# Mutating an antibody Fv against a helix-turn-helix protein

The target is a helix-turn-helix domain-containing protein: MSMDYKMSREEIEKLVNQVVLTANETANLLDVTTQRLHVLVKQGRLVPIKVVDRVSLYFREDVEKLAEELGDLRGKYRPYE

The starting Fv: VH: EVQLQQSGPVLVKPGASVKISCKASGYDFTGNNMHWVRQSNGKSLEWIGRIFPSIGLTSYKHNFKDKASLTVDKSSSTAYMELHSLTSEDSAVYYCARIKKQYWGQGTTLTVSS VL: QAVVTQESALTTSPGETVTLTCRSSTGAITEDVYVNWVQEKPDHLFTGLIAGTSERIPGVPARFSGSLIGDKAALTITGAQTEDEAIYFCALLIKNLMVFGGGTKLTVL

The predicted pose of the binder on its target:
């Protein structure tokens, strides 16, 4: 697949560093514990782009979207309003 | 040992700008949010915003969007907050903090006085 | 804009159980809201207690616990001690913004 690798190594490294987050980086960006992150992933609220053994990687845009969704107090059920 | 060392107290006149520094050591600076908080009259805490240094991602409380500018220098593990168009209402103690791990800087007292 | 409300002051005695609460003006505090509790002692000494509603920060005494009670977040001190006299803040992570409560001054007589 020669078209998939036309970028220089330096360009690829820069892109990966900008758009790929580890599990620990993801939890840190969201300001949640790793335990909370595991729950969010198990619930399907965040889907890793790659999982190898105990390593999971996340797409930055997905993490930023989740950050904007977490703690929405106007959720789908409002029993006290 | 985690340390957040802030720059010293500042006395300025209304209309000025100031830049407060927060030098971090003892943890992975680039991979963790740095939060900025102020405390007026020794009581209320107000969250100002945060920066995630590795990618420069910022979020601000709406009333601070035009008041504060957050930056980092990754090579020196130092976060900066620049405050613009200061008024006496901006007089407070300003903190940098790692909220998730609950490490707080020692505070920077800002006094805006005629 | 969410307003986070706490009791302004509470008084307890050594050995008593006391519960501090944290309420949001915009709705119920659910498990989706990341709730932190922070203690302030004299000389602006801030110490984190609870992360993520109920997870005690390592090194924090076991007498501190966090929970959700009804629509509110709660910090419970089971067997309060004289050194627990402090100001306690809750902080809520709401849609990528952090909102602090006004703080509760706890007096231990």
């Amino acid at each position: 697949m020669s078209m998939d690798y036309k970028m220089s190594r330096e360009e690829i490294e820069k892109l990966v560093n900008q758009v790929v987050l580890t599990a620990n980086e993801t939890a840190n960006l969201l300001d949640v514990t790793t335990q909370r992150l595991h729950v969010l992933v198990k619930q399907g609220r965040l889907v890793p782009i790659k999982v190898v053994d105990r390593v999971s990687l996340y797409f930055r845009e997905d993490v930023e979207k989740l950050a904007e969704e977490l703690g929405d107090l106007r959720g789908k059920y409002r029993p006290y309003e | 040992e985690v340390q957040l060392q802030q720059s010293g107290p500042v006395l300025v006149k209304p209309g000025a700008s100031v830049k407060i520094s927060c030098k971090a050591s003892g943890y992975d600076f680039t991979g963790n949010n740095m939060h900025w908080v102020r405390q007026s009259n020794g009581k209320s805490l107000e969250w100002i915003g945060r920066i995630f240094p590795s990618i420069g991602l910022t979020s601000y409380k709406h009333n601070f969007k035009d008041k504060a500018s957050l930056t980092v220098d990754k090579s020196s593990s130092t976060a900066y907050m620049e405050l613009h168009s200061l008024t006496s209402e901006d007089s407070a103690v300003y903190y940098c903090a790692r909220i998730k791990k609950q490490y707080w800087g020692q505070g920077t007292t800002l006094t805006v006085s005629s | 804009q969410a307003v986070v409300t706490q009791e302004s002051a509470l008084t307890t005695s050594p050995g008593e159980t006391v519960t501090l609460t944290c309420r949001s003006s915009t709705g119920a505090i659910t498990e989706d809201v990341y709730v932190n509790w922070v203690q302030e002692k004299p000389d602006h000494l801030f110490t984190g207690l609870i992360a993520g509603t109920s997870e005690r920060i390592p090194g924090v005494p076991a007498r501190f616990s966090g929970s959700l009670i009804g629509d509110k977040a709660a910090l419970t001190i089971t067997g309060a001690q004289t050194e627990d006299e402090a100001i306690y803040f809750c902080a809520l992570l709401i849609k990528n913004l952090m909102v602090f409560g006004g703080g509760t001054k706890l007096t231990v007589l």

H: and L: mark heavy- and light-chain residues, numbered sequentially along each chain; unprefixed residues belong to the target. All structures and outcomes here are computed, not measured.

The site spans helices and adjoining loops. Initially, the heavy chain grips N28, L29 and D31 and reaches R60 and E64. The light chain meets D31, V32, the basic R36 and R45, and the stretch from A67 to D72.

## H:I55L/H:K100Q/L:L93R

Incorporating H:I55L/H:K100Q/L:L93R is predicted to boost affinity. In CDR-L3, L:R93 replaces a loosely engaged leucine and hydrogen-bonds to the L30 backbone. In CDR-H3, H:Q100 trades lysine's bonds to N28 and V32 for one to the D31 backbone, while H:L55 adds Q18 to its R60 contact. Donors suit exposed backbone carbonyls, though no mutation can be credited alone. This candidate becomes the current lead.

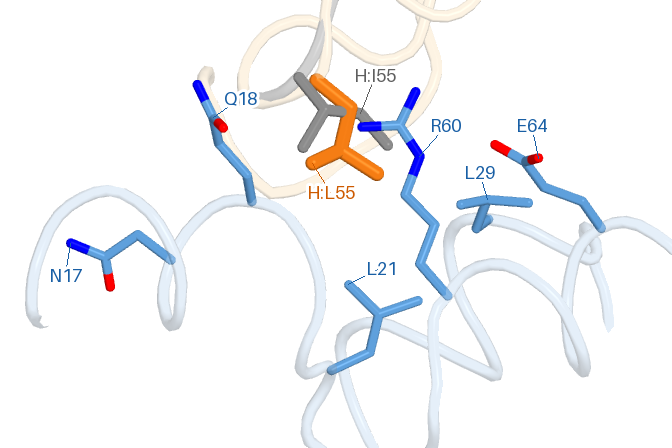
H:I55L near Q18 and R60, with the old side chain gray, the new one orange and target residues blue. The close-ups each come from a single predicted structure, whose polar contacts are dashed; the discussion ignores those that don't recur across predictions.

## H:Q100M/L:R93Y

Versus the current lead, H:Q100M/L:R93Y is predicted to be the weaker binder. Both new side chains rest against D31, but the hydrogen bonds to the L30 and D31 backbone disappear. Packing alone seems a poor substitute here.

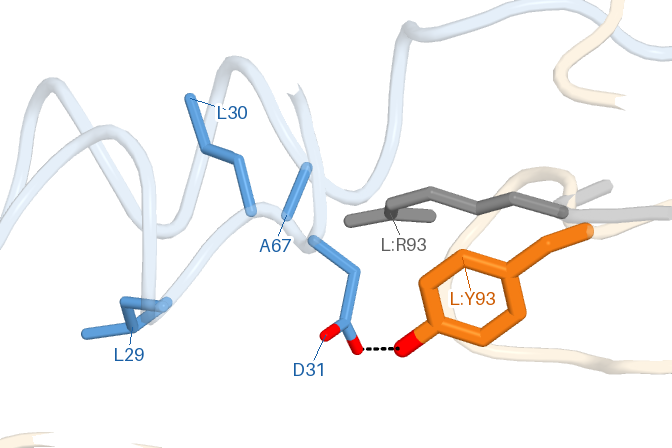
L:R93Y near L30 and D31.

## H:N32Y/L:Y34D/L:R93L

Introducing H:N32Y/L:Y34D/L:R93L is expected to lower binding sharply. The complex cannot be modelled reliably, so new contacts are unknown. H:N32 only grazes N28, but replacing the other two removes side chains that contact V32 and bond to the T33 and L30 backbone, plausibly the greater cost.

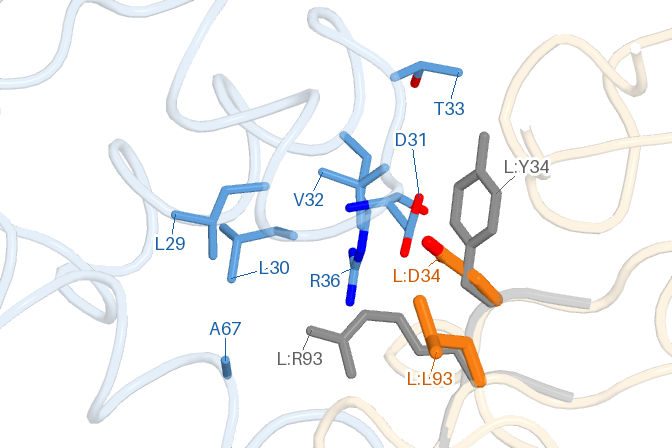
L:R93L and L:Y34D overlaid on the current lead's pose, near L30, D31, V32 and T33.

## H:R50E/H:F52W

Given H:R50E/H:F52W, the model would expect greatly diminished binding, and it finds no dependable placement. In CDR-H2, a charge is reversed near D31 and the ring lying against N28 and L29 is enlarged. Either could be responsible.

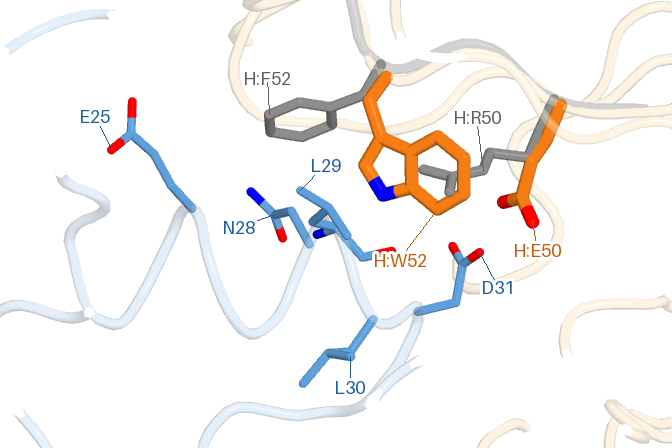
H:F52W and H:R50E overlaid on the current lead's pose, near N28, L29 and D31.

## L:G27M/L:D32M

In this binder, L:G27M/L:D32M greatly reduces predicted binding. L:M27 gains contact with L73, but neutral L:M32 loses aspartate's salt bridges to R36 and R45 and its hydrogen bonds to G71. That CDR-L1 network probably outweighs the hydrophobic gain.

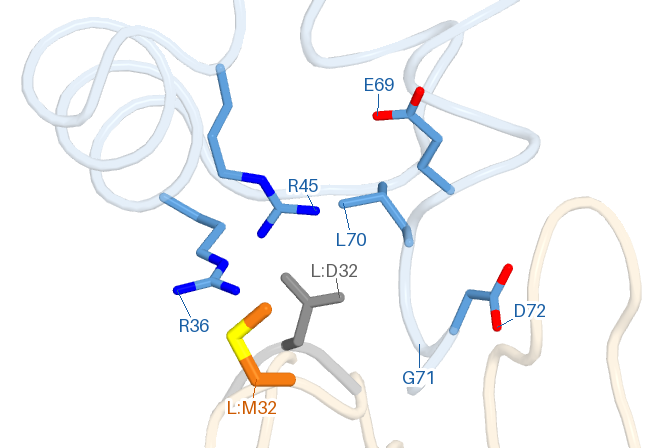
L:D32M near R36, R45 and G71.

## L:E31D

L:E31D leaves the binder about as potent as the current lead in the predictions. Both residues bond to R36 through their own backbone, which likely makes the shorter side chain immaterial. The mutation is not kept.

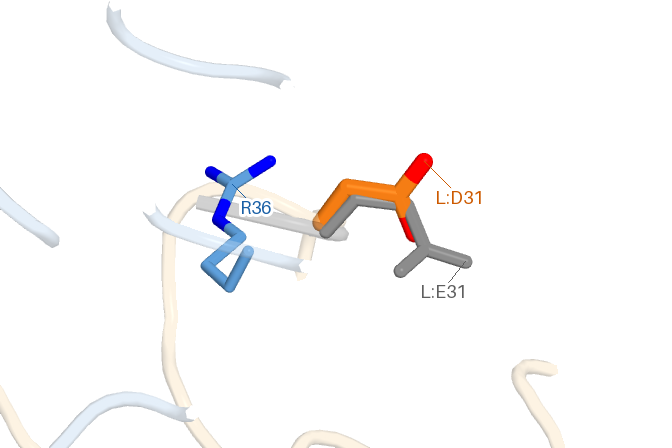
L:E31D beside R36.

## H:N32S/L:A28Y

Incorporating H:N32S/L:A28Y is not expected to alter affinity appreciably. H:S32 only brushes N28, as asparagine did. L:Y28 reaches K76, whereas alanine skimmed L73, but this peripheral contact brings no evident benefit. Neither is kept.

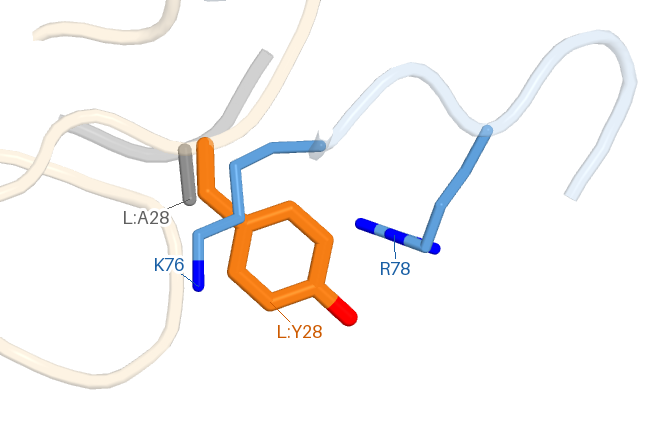
L:A28Y near K76 and R78.

## H:R50E

Versus the current lead, H:R50E is predicted to be a far weaker binder, with no trustworthy bound structure. Arginine here scarcely contacts L29, so direct contacts do not explain the loss. Glutamate may repel nearby D31 or unsettle the binder's loops. This mutation alone could account for the H:R50E/H:F52W result.

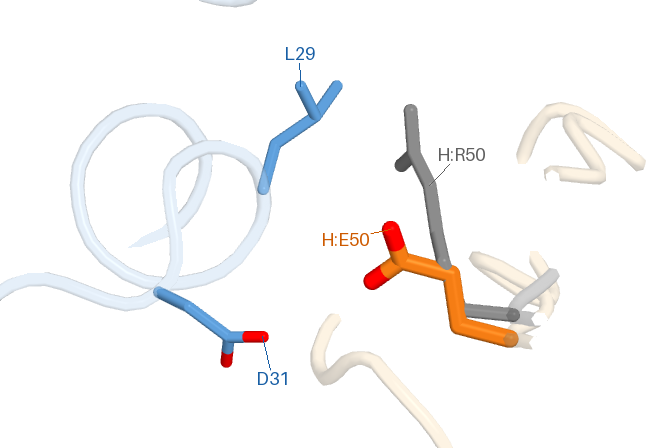
H:R50E near L29 and D31.

## H:N32R/H:N33W/L:N96Q

Introducing H:N32R/H:N33W/L:N96Q is expected to lower binding. H:R32 settles against N28, and H:R50 gains a salt bridge to D31. However, H:W33 loses asparagine's hydrogen bond to D31, L:Q96 loses bonds to A67 and E68, and L:D32 loses its R36 bridge. The larger side chains may disturb a close polar fit.

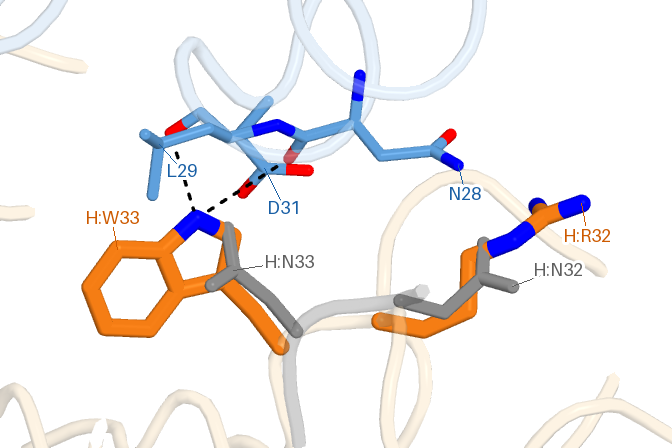
H:N33W and H:N32R near N28, L29 and D31.

## H:F52Y

Given H:F52Y, the model would expect diminished binding. The ring still lies against N28 and L29, but neighboring H:L57 loses contact with L29. The added hydroxyl gains no bond to the target and may disturb local packing.

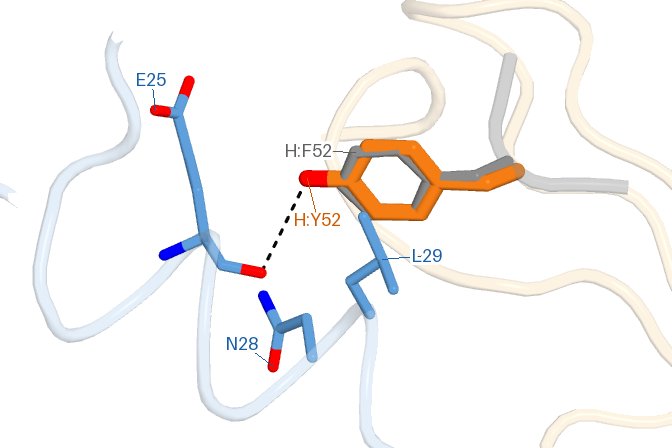
H:F52Y near E25, N28 and L29.

## L:G27F/L:D32G

In this binder, L:G27F/L:D32G reduces predicted binding. L:F27 finds no lasting contact, while L:G32 gives up the R36 and R45 salt bridges and the G71 hydrogen bonds. As with methionine, losing the carboxylate is the likely cost.

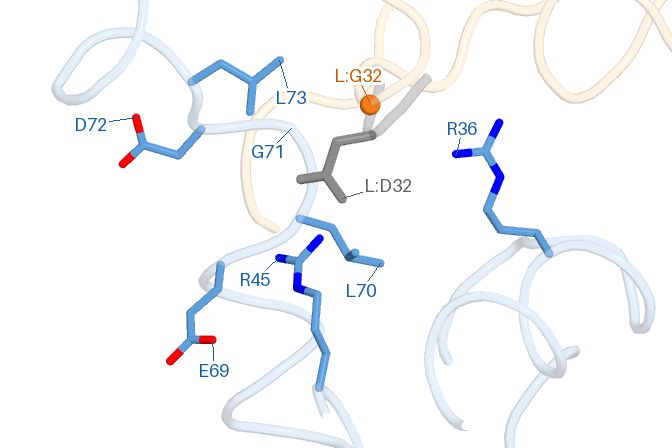
L:D32G near R36, R45 and G71.

## H:F52Y/L:I94Y

H:F52Y/L:I94Y may render the binder far less potent, and the modelled arrangement is uncertain. H:F52Y alone costs less, suggesting that L:I94Y adds to the loss. Isoleucine sits lightly beside L70, G71 and L73, where a ring might not fit.

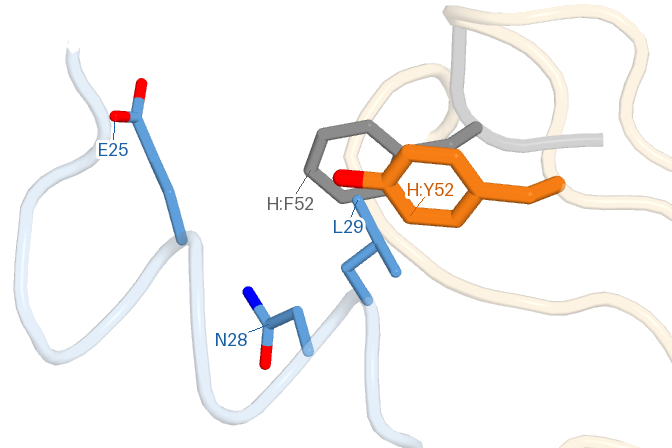
H:F52Y near E25, N28 and L29.

## H:R50E/L:Y34R/L:I94R

Incorporating H:R50E/L:Y34R/L:I94R is predicted to reduce affinity severely, leaving the docking unresolved. Arginines replace the ring against V32 and the isoleucine near L73. Since H:R50E alone has a similar effect, little can be inferred about either.

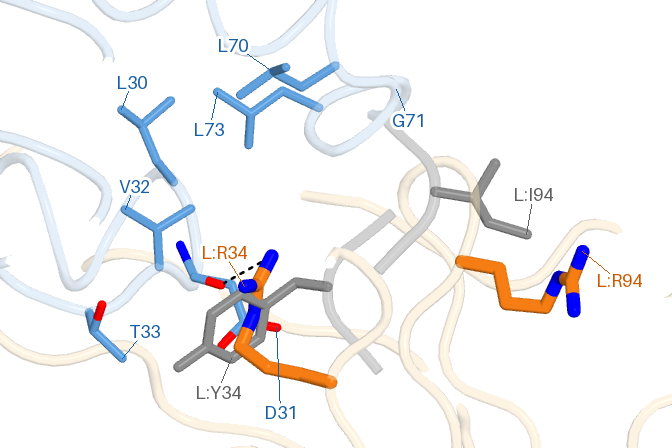
L:Y34R and L:I94R near V32, T33, L70 and L73.

## H:R50G/H:F52P/L:D32S

Versus the current lead, H:R50G/H:F52P/L:D32S is predicted to be a much weaker binder, without a credible bound model. It removes the positive charge near D31, the ring against N28 and L29, and the acid bridging R36 and R45. Their effects cannot be separated.

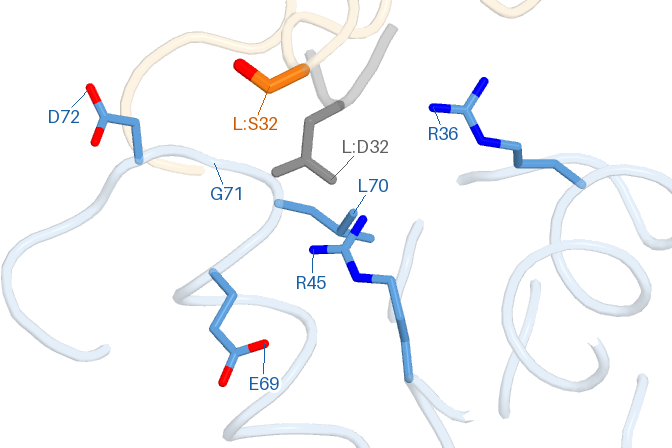
L:D32S near R36, R45 and G71.

## L:V33N

Introducing L:V33N is expected to raise binding. Valine leans against G71 and L73, whereas asparagine hydrogen-bonds to the G71 backbone. An amide apparently suits this loop better, even though H:Q100, L:E31 and L:D32 each lose a hydrogen bond. This candidate becomes the current lead.

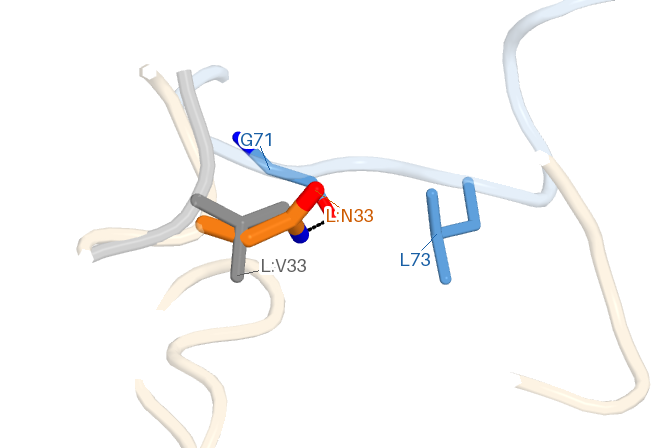
L:V33N near G71 and L73.

## H:L57D/L:N96R

Given H:L57D/L:N96R, the model would expect improved binding. H:D57 keeps leucine's L29 contact and forms a salt bridge with R60, despite the like charge of nearby E64. L:R96 exchanges a hydrogen bond to E68 for packing against it, and H:G31 gains a bond to N24. Charge complementarity may explain the gain, but neither mutation is isolated. Both enter the current lead.

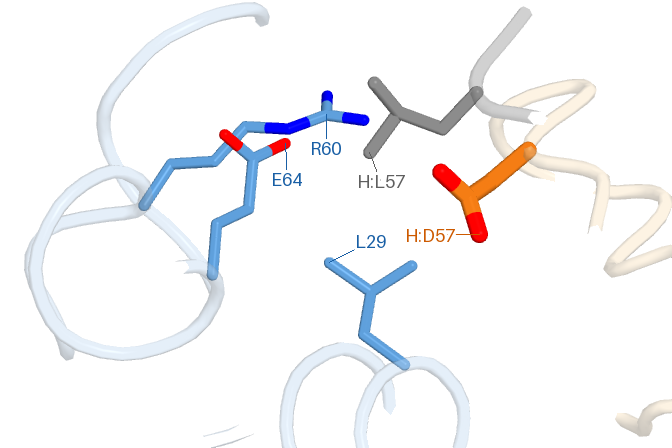
H:L57D near L29, R60 and E64.

## H:F52P/L:D32R

In this binder, H:F52P/L:D32R greatly reduces predicted binding. Proline loses the ring's contacts with E25 and N28. L:R32 bonds to the E69 backbone instead of bridging R36 and R45, which probably repel it. The Fv shifts, and H:G31 loses its bond to N24.

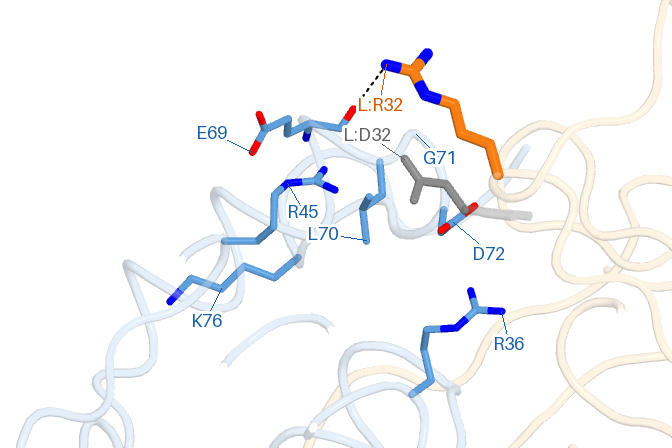
L:D32R near R36, R45 and E69.

## The resulting design

The best design carries H:I55L/H:L57D/H:K100Q/L:V33N/L:L93R/L:N96R. It is predicted to bind far better than the starting Fv, with a confidently modelled interface.

Its sequences: VH: EVQLQQSGPVLVKPGASVKISCKASGYDFTGNNMHWVRQSNGKSLEWIGRIFPSLGDTSYKHNFKDKASLTVDKSSSTAYMELHSLTSEDSAVYYCARIQKQYWGQGTTLTVSS VL: QAVVTQESALTTSPGETVTLTCRSSTGAITEDNYVNWVQEKPDHLFTGLIAGTSERIPGVPARFSGSLIGDKAALTITGAQTEDEAIYFCALRIKRLMVFGGGTKLTVL

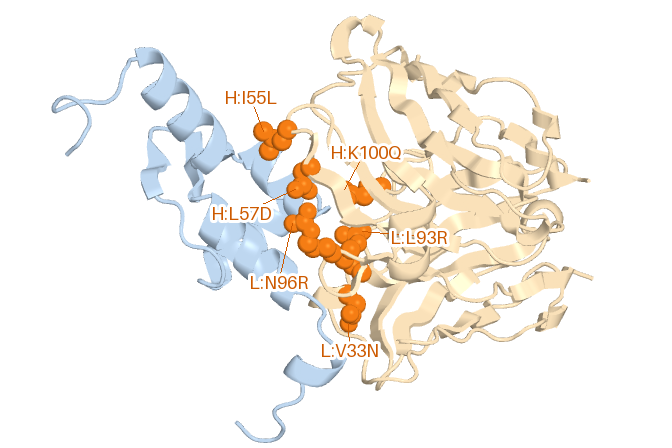
The final complex, with the target pale blue, the binder pale orange and mutated side chains as orange spheres.

## What this target wants

The predictions favor hydrogen-bond donors and positive charge around D31 and its neighboring backbone, supplied by H:N33, H:H35, H:Q100 and L:R93, with H:R50 alongside. They favor acids opposite the target's arginines: L:D32 for R36 and R45 and, less certainly, H:D57 for R60.

At the G71 backbone, the amide of L:N33 is preferred to valine, while L:K95 and L:R96 complement acidic D72 and E68. The rings of H:F52, against E25 and N28, and L:Y34, against V32 and T33, appear worth keeping.

The clearest things to avoid are H:R50E and H:F52Y, each unfavorable alone. Every candidate replacing L:D32 or L:R93 also fares worse, though always with other mutations present. Predicted gains here mostly accompany well-placed polar groups, while added bulk shows no benefit.